The target was the DUF3310 domain-containing protein from Veillonella caviae.

Target sequence: MSDAVNHPSHYNQGAIEVIDFIEDRGFNFNVGNAVKYICRAPYKGKYVEDLQKAVFYLKRQRELNSKKKHKIGHLDVYDFAKHLPERLRIVIFIIDDISITNKIGRYYDMAIENLQEEIKIVQEDK

Starting minibinder sequence: MSKILVFVKKSRDGNKAYYALIRETKLPDGSTKYEIVGFTDSKEELDKAVEAYKKTYEVEIIIN

Predicted complex (target, then binder):
């Protein structure tokens, strides 16, 4: 935890910062936190814990049954997520397409279920 | 009952495309499960995979 603030990760070289993407899309508190934890998980040393937090926030947003969409924004999600492990990258793509889908609940469910599958795979490999 | 969803994501400039295959399973208790079963950036690989899956599953393309 202590070095993340003082020593920016080269893992994000050329990458769009999480806070910039959150602001660009106008993510609410729940979705913004979910995106933050998904992006942290691969290199903060608490992979499963961070993904569990992302699931928590997505479930909260799903329970609100909101039809609200994010802004389409200007930043390219492909460039933002290109350094993430494949399953997490796909989850970020699904979240981003909530801004254009008529099937908002389905997209939340796809994101949540795929995070839970990743958690299960990692825990079973122990 | 399961079907295969084709999730299509394109870059803003249209020069890159990404395809994910997601199995959607409706369970007896009324809930729905989603599982990524494949992904590719190749339309040719996607088309081959879709043809193979169509032998067993309904395939739905999710249009963005």
């Amino acid at each position: 935890m202590s070095d993340a603030v003082n020593h920016p990760s080269h893992y994000n070289q050329g990458a769009i910062e999480v806070i910039d993407f959150i602001e660009d899309r106008g993510f609410n508190f729940n979705v913004g936190n979910a995106v933050k934890y998904i992006c942290r998980a691969p290199y903060k040393g608490k992979y499963v814990e961070d993904l569990q937090k992302a699931v928590f926030y997505l479930k909260r947003q799903r329970e609100l049954n909101s039809k609200k969409k994010h802004k389409i924004g200007h930043l390219d999600v492909y460039d933002f997520a290109k350094h993430l492990p494949e399953r997490l990258r796909i989850v970020i793509f699904i979240i981003d397409d909530i801004s254009i889908t008529n099937k908002i609940g389905r997209y939340y469910d796809m994101a949540i279920e795929n995070l839970q599958e990743e958690i299960k795979i990692v825990q079973e490999d122990k | 009952m399961s079907k295969i969803l084709v999730f299509v994501k394109k870059s803003r400039d249209g020069n890159k495309a990404y395809y994910a295959l997601i199995r959607e399973t409706k369970l007896p208790d009324g809930s729905t499960k989603y599982e990524i079963v494949g992904f590719t950036d190749s339309k040719e690989e996607l088309d081959k995979a879709v043809e193979a899956y169509k032998k067993t599953y309904e395939v739905e393309i999710i249009i963005n």

All structures and binding effects described here were computed, not measured.

The first design, glutamate 24 to aspartate with isoleucine 36 to methionine, was modelled as a weaker binder than the start. Binder Glu24 had formed a salt bridge with target Arg106, while Ile36 had rested against target Arg87, Ile90 and Asn114. The variant had no reliable pose, so neither the shorter acid nor the more flexible methionine could be singled out.

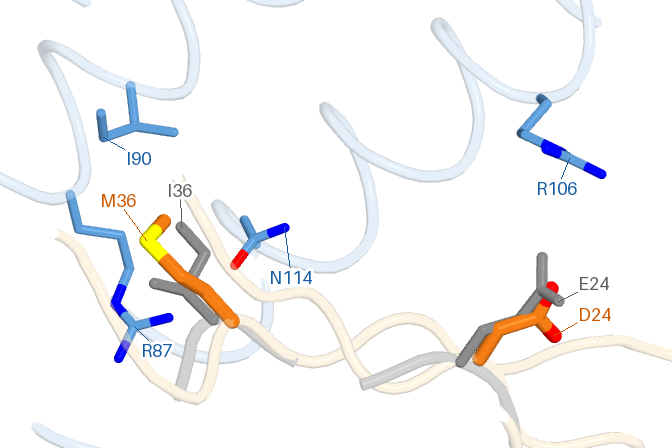
Isoleucine 36 to methionine and glutamate 24 to aspartate, with old side chains gray, new ones orange, and target Arg87, Ile90, Arg106 and Asn114 blue. Throughout, dashed lines are the polar contacts of just the one model drawn; the text follows the consensus of the predictions, so the two can differ.

When leucine 5 to isoleucine, lysine 9 to tyrosine and isoleucine 36 to arginine were introduced into the starting design, predicted binding declined sharply. No dependable pose emerged. Binder Leu5 had contacted target Arg106, and Lys9 had paired with target Asp96 and Asp97, salt bridges that tyrosine cannot make. Arginine at 36 may also have been repelled by target Arg87.

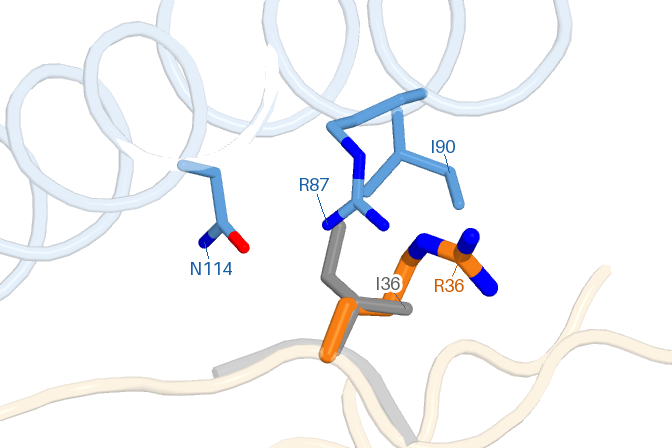
Isoleucine 36 to arginine, overlaid on the earlier pose beside target Arg87, Ile90 and Asn114.

Tyrosine 18 to leucine with phenylalanine 39 to arginine was classed as strongly affinity-enhancing in the model, and became the running best. Binder Leu18 gave up the tyrosine's hydrogen bond to target Glu86 but stayed against Ile90 and Phe93. Binder Arg39 kept the phenylalanine's packing with target Glu86 and Ile90 and added a salt bridge to Glu86, probably a better partner for that acid. The backbones of binder Leu18 and Lys9 also gained hydrogen bonds to target Tyr78.

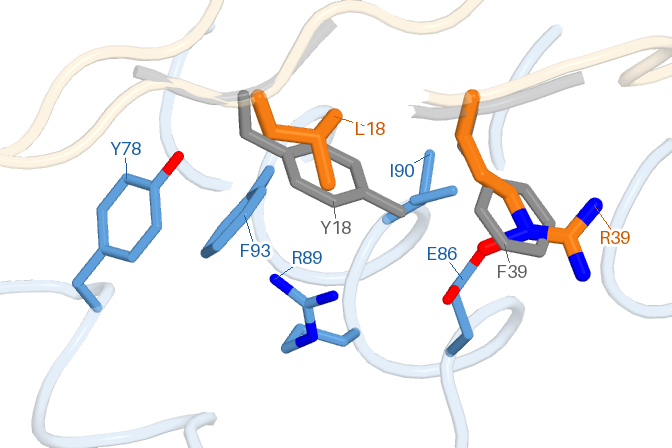
Tyrosine 18 to leucine and phenylalanine 39 to arginine near target Tyr78, Glu86, Ile90 and Phe93.

Lysine 9 to glycine with serine 11 to isoleucine greatly weakened predicted affinity, and the binder could not be placed reliably. Glycine removed the side chain that had lain against target Phe93 and bridged to Asp96 and Asp97. The bulkier Ile11 may also have crowded target Tyr78, which the serine had touched.

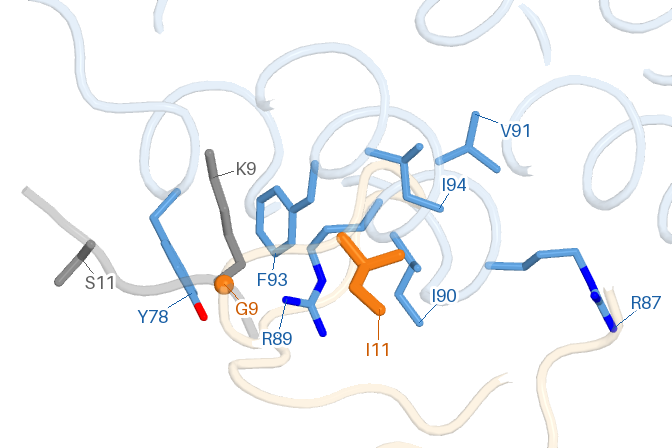
Lysine 9 to glycine and serine 11 to isoleucine, overlaid on the earlier pose near target Tyr78 and Phe93.

In simulations, alanine 17 to valine with tyrosine 34 to lysine was predicted to bind far less favorably than the running best and gave no trustworthy pose. Binder Ala17 had only grazed target Tyr78, whereas the Tyr34 ring had covered target Arg106, Asp109, Met110 and Glu113. Lysine probably could not replace that broad surface, despite the nearby acids.

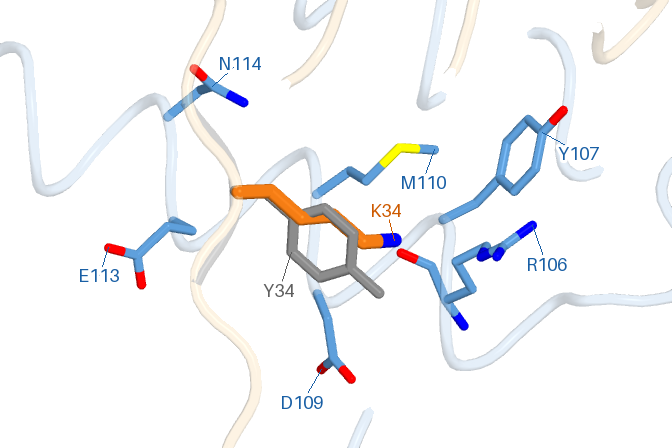
Tyrosine 34 to lysine, overlaid on the earlier pose near target Arg106, Asp109, Met110 and Glu113.

Serine 11 to isoleucine, now paired with arginine 12 to histidine, produced what appeared in modelling to be a much weaker binder, with no settled pose. Binder Arg12 had reached along a target loop, hydrogen bonding to the backbone of Ile72 and Gly73 and lying against His74 and Asp76. Histidine may have been too short for this, although Ile11 remained an alternative cause.

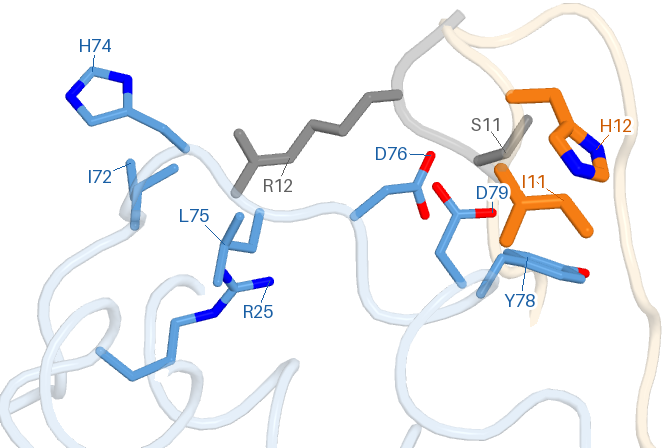
Arginine 12 to histidine and serine 11 to isoleucine, overlaid on the earlier pose near target Ile72, His74, Asp76 and Tyr78.

With glutamate 24 to aspartate and arginine 39 to glutamate, computed binding fell steeply. Binder Asp24 no longer reached target Arg106. Binder Glu39 found a salt bridge with target Arg89, but faced Glu86 with a like charge where arginine had attracted it. Binder Leu5 and Arg12 also lost contact with target Arg106 and Asp76, respectively. The new charge pairing apparently did not offset these losses.

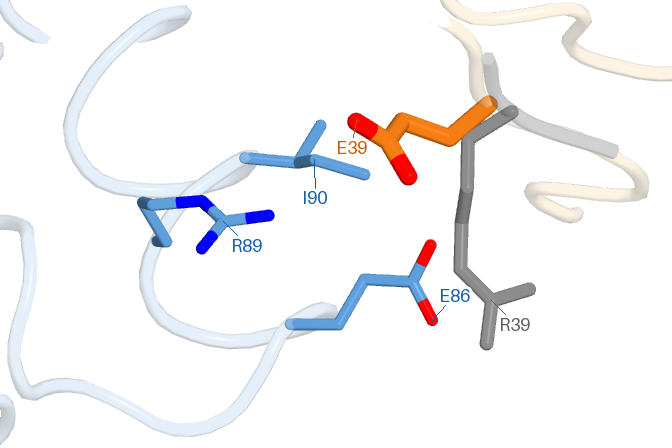
Arginine 39 to glutamate beside target Glu86, Arg89 and Ile90.

Arginine 12 to glutamate with leucine 18 to methionine was predicted to reduce affinity. Binder Met18 preserved the leucine's contacts with target Tyr78, Ile90 and Phe93, whereas Glu12 lost the loop hydrogen bonds and only brushed target Gly73, His74 and Leu75. Those bonds seemed to matter more than relieving the like-charge approach to target Arg25.

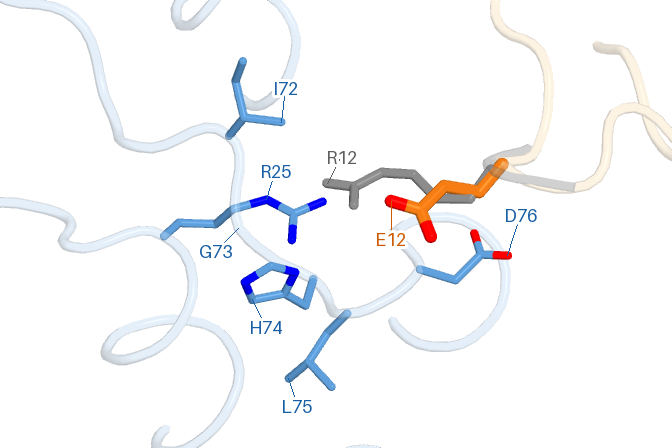
Arginine 12 to glutamate near target Arg25 and the loop from Ile72 to Asp76.

Serine 11 to lysine with glutamate 24 to arginine markedly lowered predicted affinity and left the pose uncertain. Arginine at binder position 24 probably turned the attraction to target Arg106 into repulsion, while Lys11 put a long, charged side chain where a small serine had met target Tyr78.

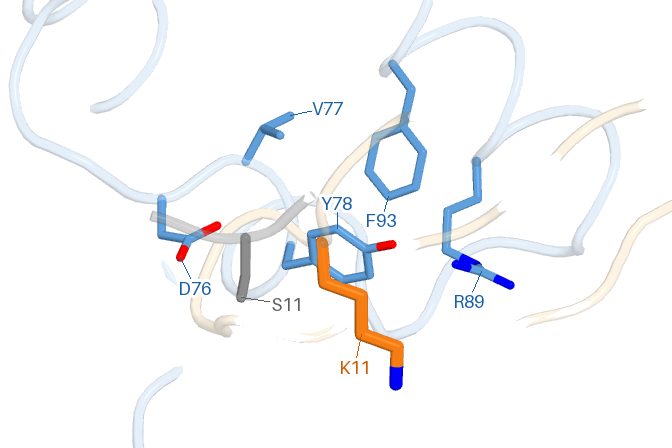
Serine 11 to lysine, overlaid on the earlier pose near target Asp76, Val77 and Tyr78.

The design combining phenylalanine 7 to tyrosine, valine 8 to asparagine and serine 11 to asparagine was predicted to bind less favorably than the running best. Binder Tyr7 kept the ring's contacts with target Phe93, Ile94, Asp97 and Tyr107 and added hydrogen bonds to Asp97 and the helix backbone. Binder Asn8 lost a marginal contact with target Asp97, and Asn11 still met Tyr78. However, binder Arg12 separated from target Asp76, and binder Asn64 lost a hydrogen bond to target Tyr107, which may have outweighed the gains.

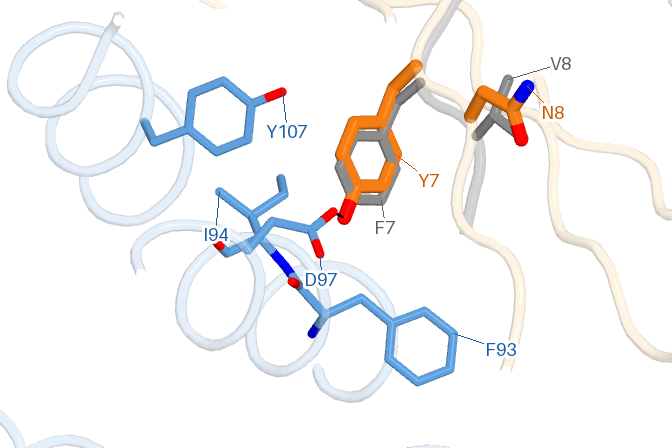
Phenylalanine 7 to tyrosine and valine 8 to asparagine near target Phe93, Ile94, Asp97 and Tyr107.

Lysine 33 to serine, aspartate 41 to tyrosine and isoleucine 62 to leucine together gave a seemingly stronger binder in the model, which became the running best. Binder position 33 still only skimmed target Glu113, and Leu62 met target Tyr107 and Met110 as isoleucine had. Binder Tyr41 lightly touched target Tyr78 and Arg89, where aspartate had made no stable contact. These small differences did not clearly explain the gain.

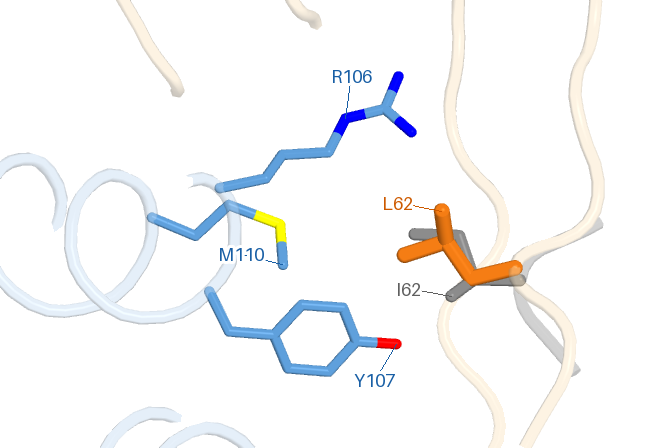
Isoleucine 62 to leucine beside target Arg106, Tyr107 and Met110.

When alanine 17 to glycine, tyrosine 41 to phenylalanine and leucine 62 to glycine were introduced, predicted binding dropped substantially, with no reliable pose. Binder positions 17 and 41 had made only light contacts around target Tyr78, but Gly62 removed the hydrophobic side chain that had met target Tyr107 and Met110. The glycines may also have loosened the binder's fold.

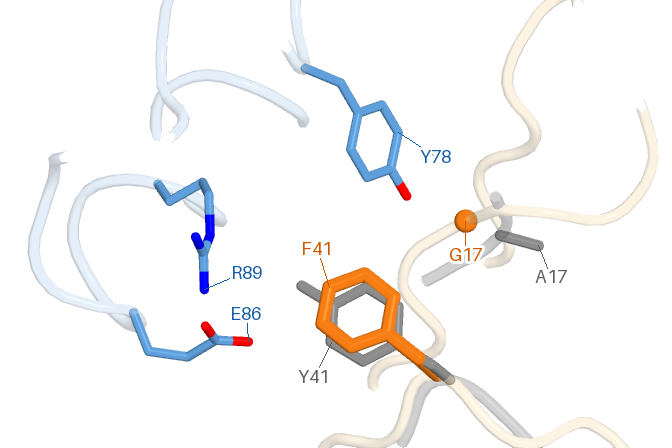
Tyrosine 41 to phenylalanine and alanine 17 to glycine, overlaid on the earlier pose near target Tyr78, Glu86 and Arg89.

Arginine 12 to threonine with isoleucine 22 to tyrosine was computed to be strongly affinity-reducing, and its placement was unresolved. Threonine probably lacked the reach for the arginine's hydrogen bonds to the backbone of target Ile72, Gly73 and His74. Binder Ile22 had lain just at the edge of target Ile94 and Met110, where a larger ring may not have fitted.

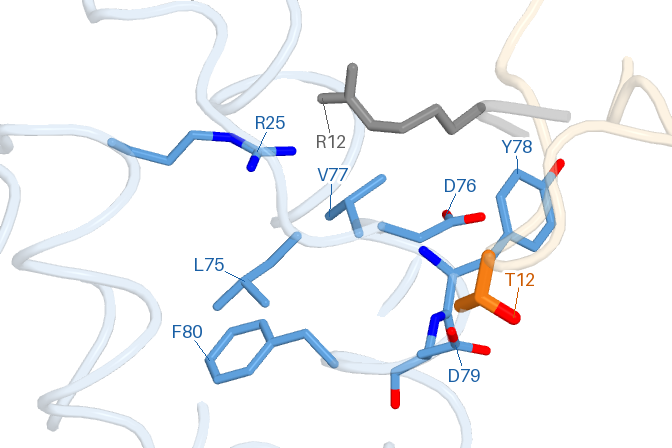
Arginine 12 to threonine, overlaid on the earlier pose near target Arg25, Leu75 and Asp76.

Lysine 10 to histidine with glutamate 35 to isoleucine improved predicted affinity, and both mutations entered the running best. Binder position 10 remained marginal to target Tyr78. Glu35 had only grazed target Asn114, whereas Ile35 settled against Glu117, plausibly helped by removing an acid near another acid. Elsewhere, binder Ala20 met target Ile90, the binder's Tyr34 backbone hydrogen bonded to target Asn114, and binder Tyr41 hydrogen bonded to target Arg89.

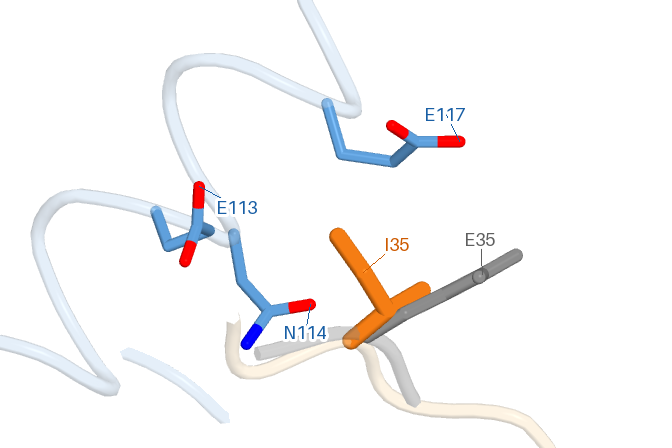
Glutamate 35 to isoleucine beside target Glu113, Asn114 and Glu117.

In simulations, the design with leucine 5 to histidine, isoleucine 36 to proline and tyrosine 41 to glutamate was predicted to bind far less favorably, without a dependable pose. Proline lacks an amide hydrogen and distorts strands, so it may have broken the backbone hydrogen bond from binder position 36 to target Asn114. The other mutations replaced the binder side chains that had contacted target Arg106 and Arg89.

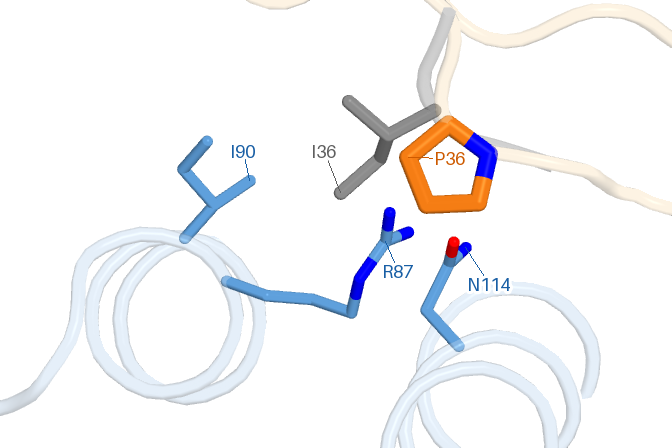
Isoleucine 36 to proline, overlaid on the earlier pose near target Arg87, Ile90 and Asn114.

Lysine 16 to serine with alanine 17 to leucine was modelled as a much weaker binder. Binder Ser16 kept little of the lysine's packing against target Tyr78, and Leu17, like alanine, scarcely reached that ring. Binder Leu18 and Ala20 lost contact with target Ile90, and binder Arg12 lost its backbone hydrogen bond to target Asp76, suggesting a wider shift in the interface.

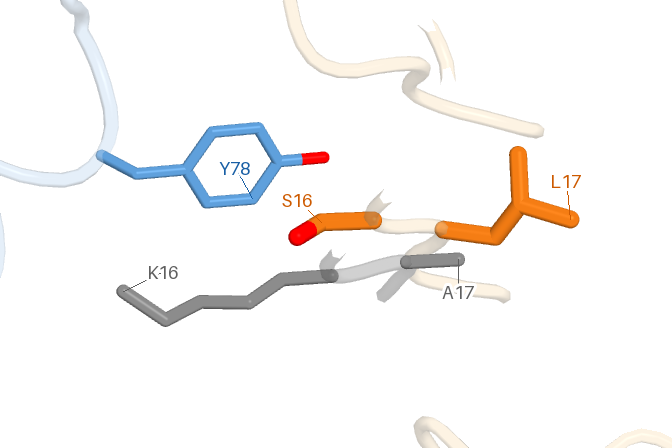
Lysine 16 to serine and alanine 17 to leucine beside target Tyr78.

The best design overall carried His10, Leu18, Ser33, Ile35, Arg39, Tyr41 and Leu62. It had a confidently modelled interface and was predicted to bind far better than the start.

Final sequence: MSKILVFVKHSRDGNKALYALIRETKLPDGSTSYIIVGRTYSKEELDKAVEAYKKTYEVEILIN

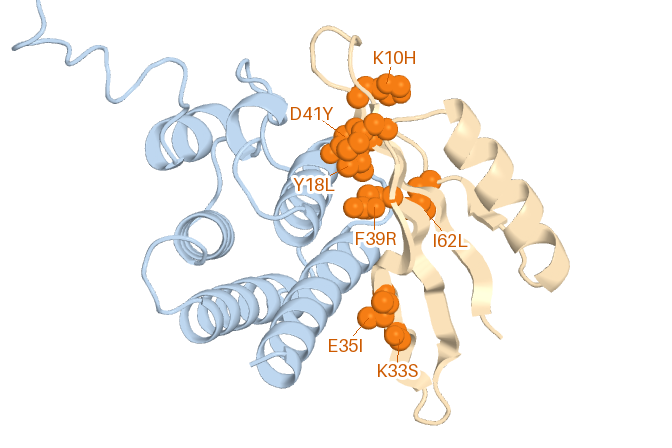
The final complex, with the target pale blue, the binder pale orange and side chains differing from the start as orange spheres.

Because every design combined mutations, preferences at single positions remained inferences. The predictions favored hydrophobic binder side chains against the target's helices: Phe7, Leu18 and Ile36 around target Ile90, Phe93 and Ile94, and Tyr34 and Leu62 around target Met110. They also favored long, complementary charges, with binder Lys9 facing target Asp96 and Asp97, Glu24 facing Arg106, and Arg39 facing Glu86. At the target loop, the preferred designs kept binder Arg12 for backbone hydrogen bonds and Ser11 and Lys16 against target Tyr78. Binder Ile35 beside target Glu117 and Tyr41 beside target Arg89 accompanied further predicted gains. The predictions disfavored designs that reversed or shortened the paired charges, replaced Arg12, enlarged Ser11 or Ala17, or put glycine or proline at the binder's contact positions.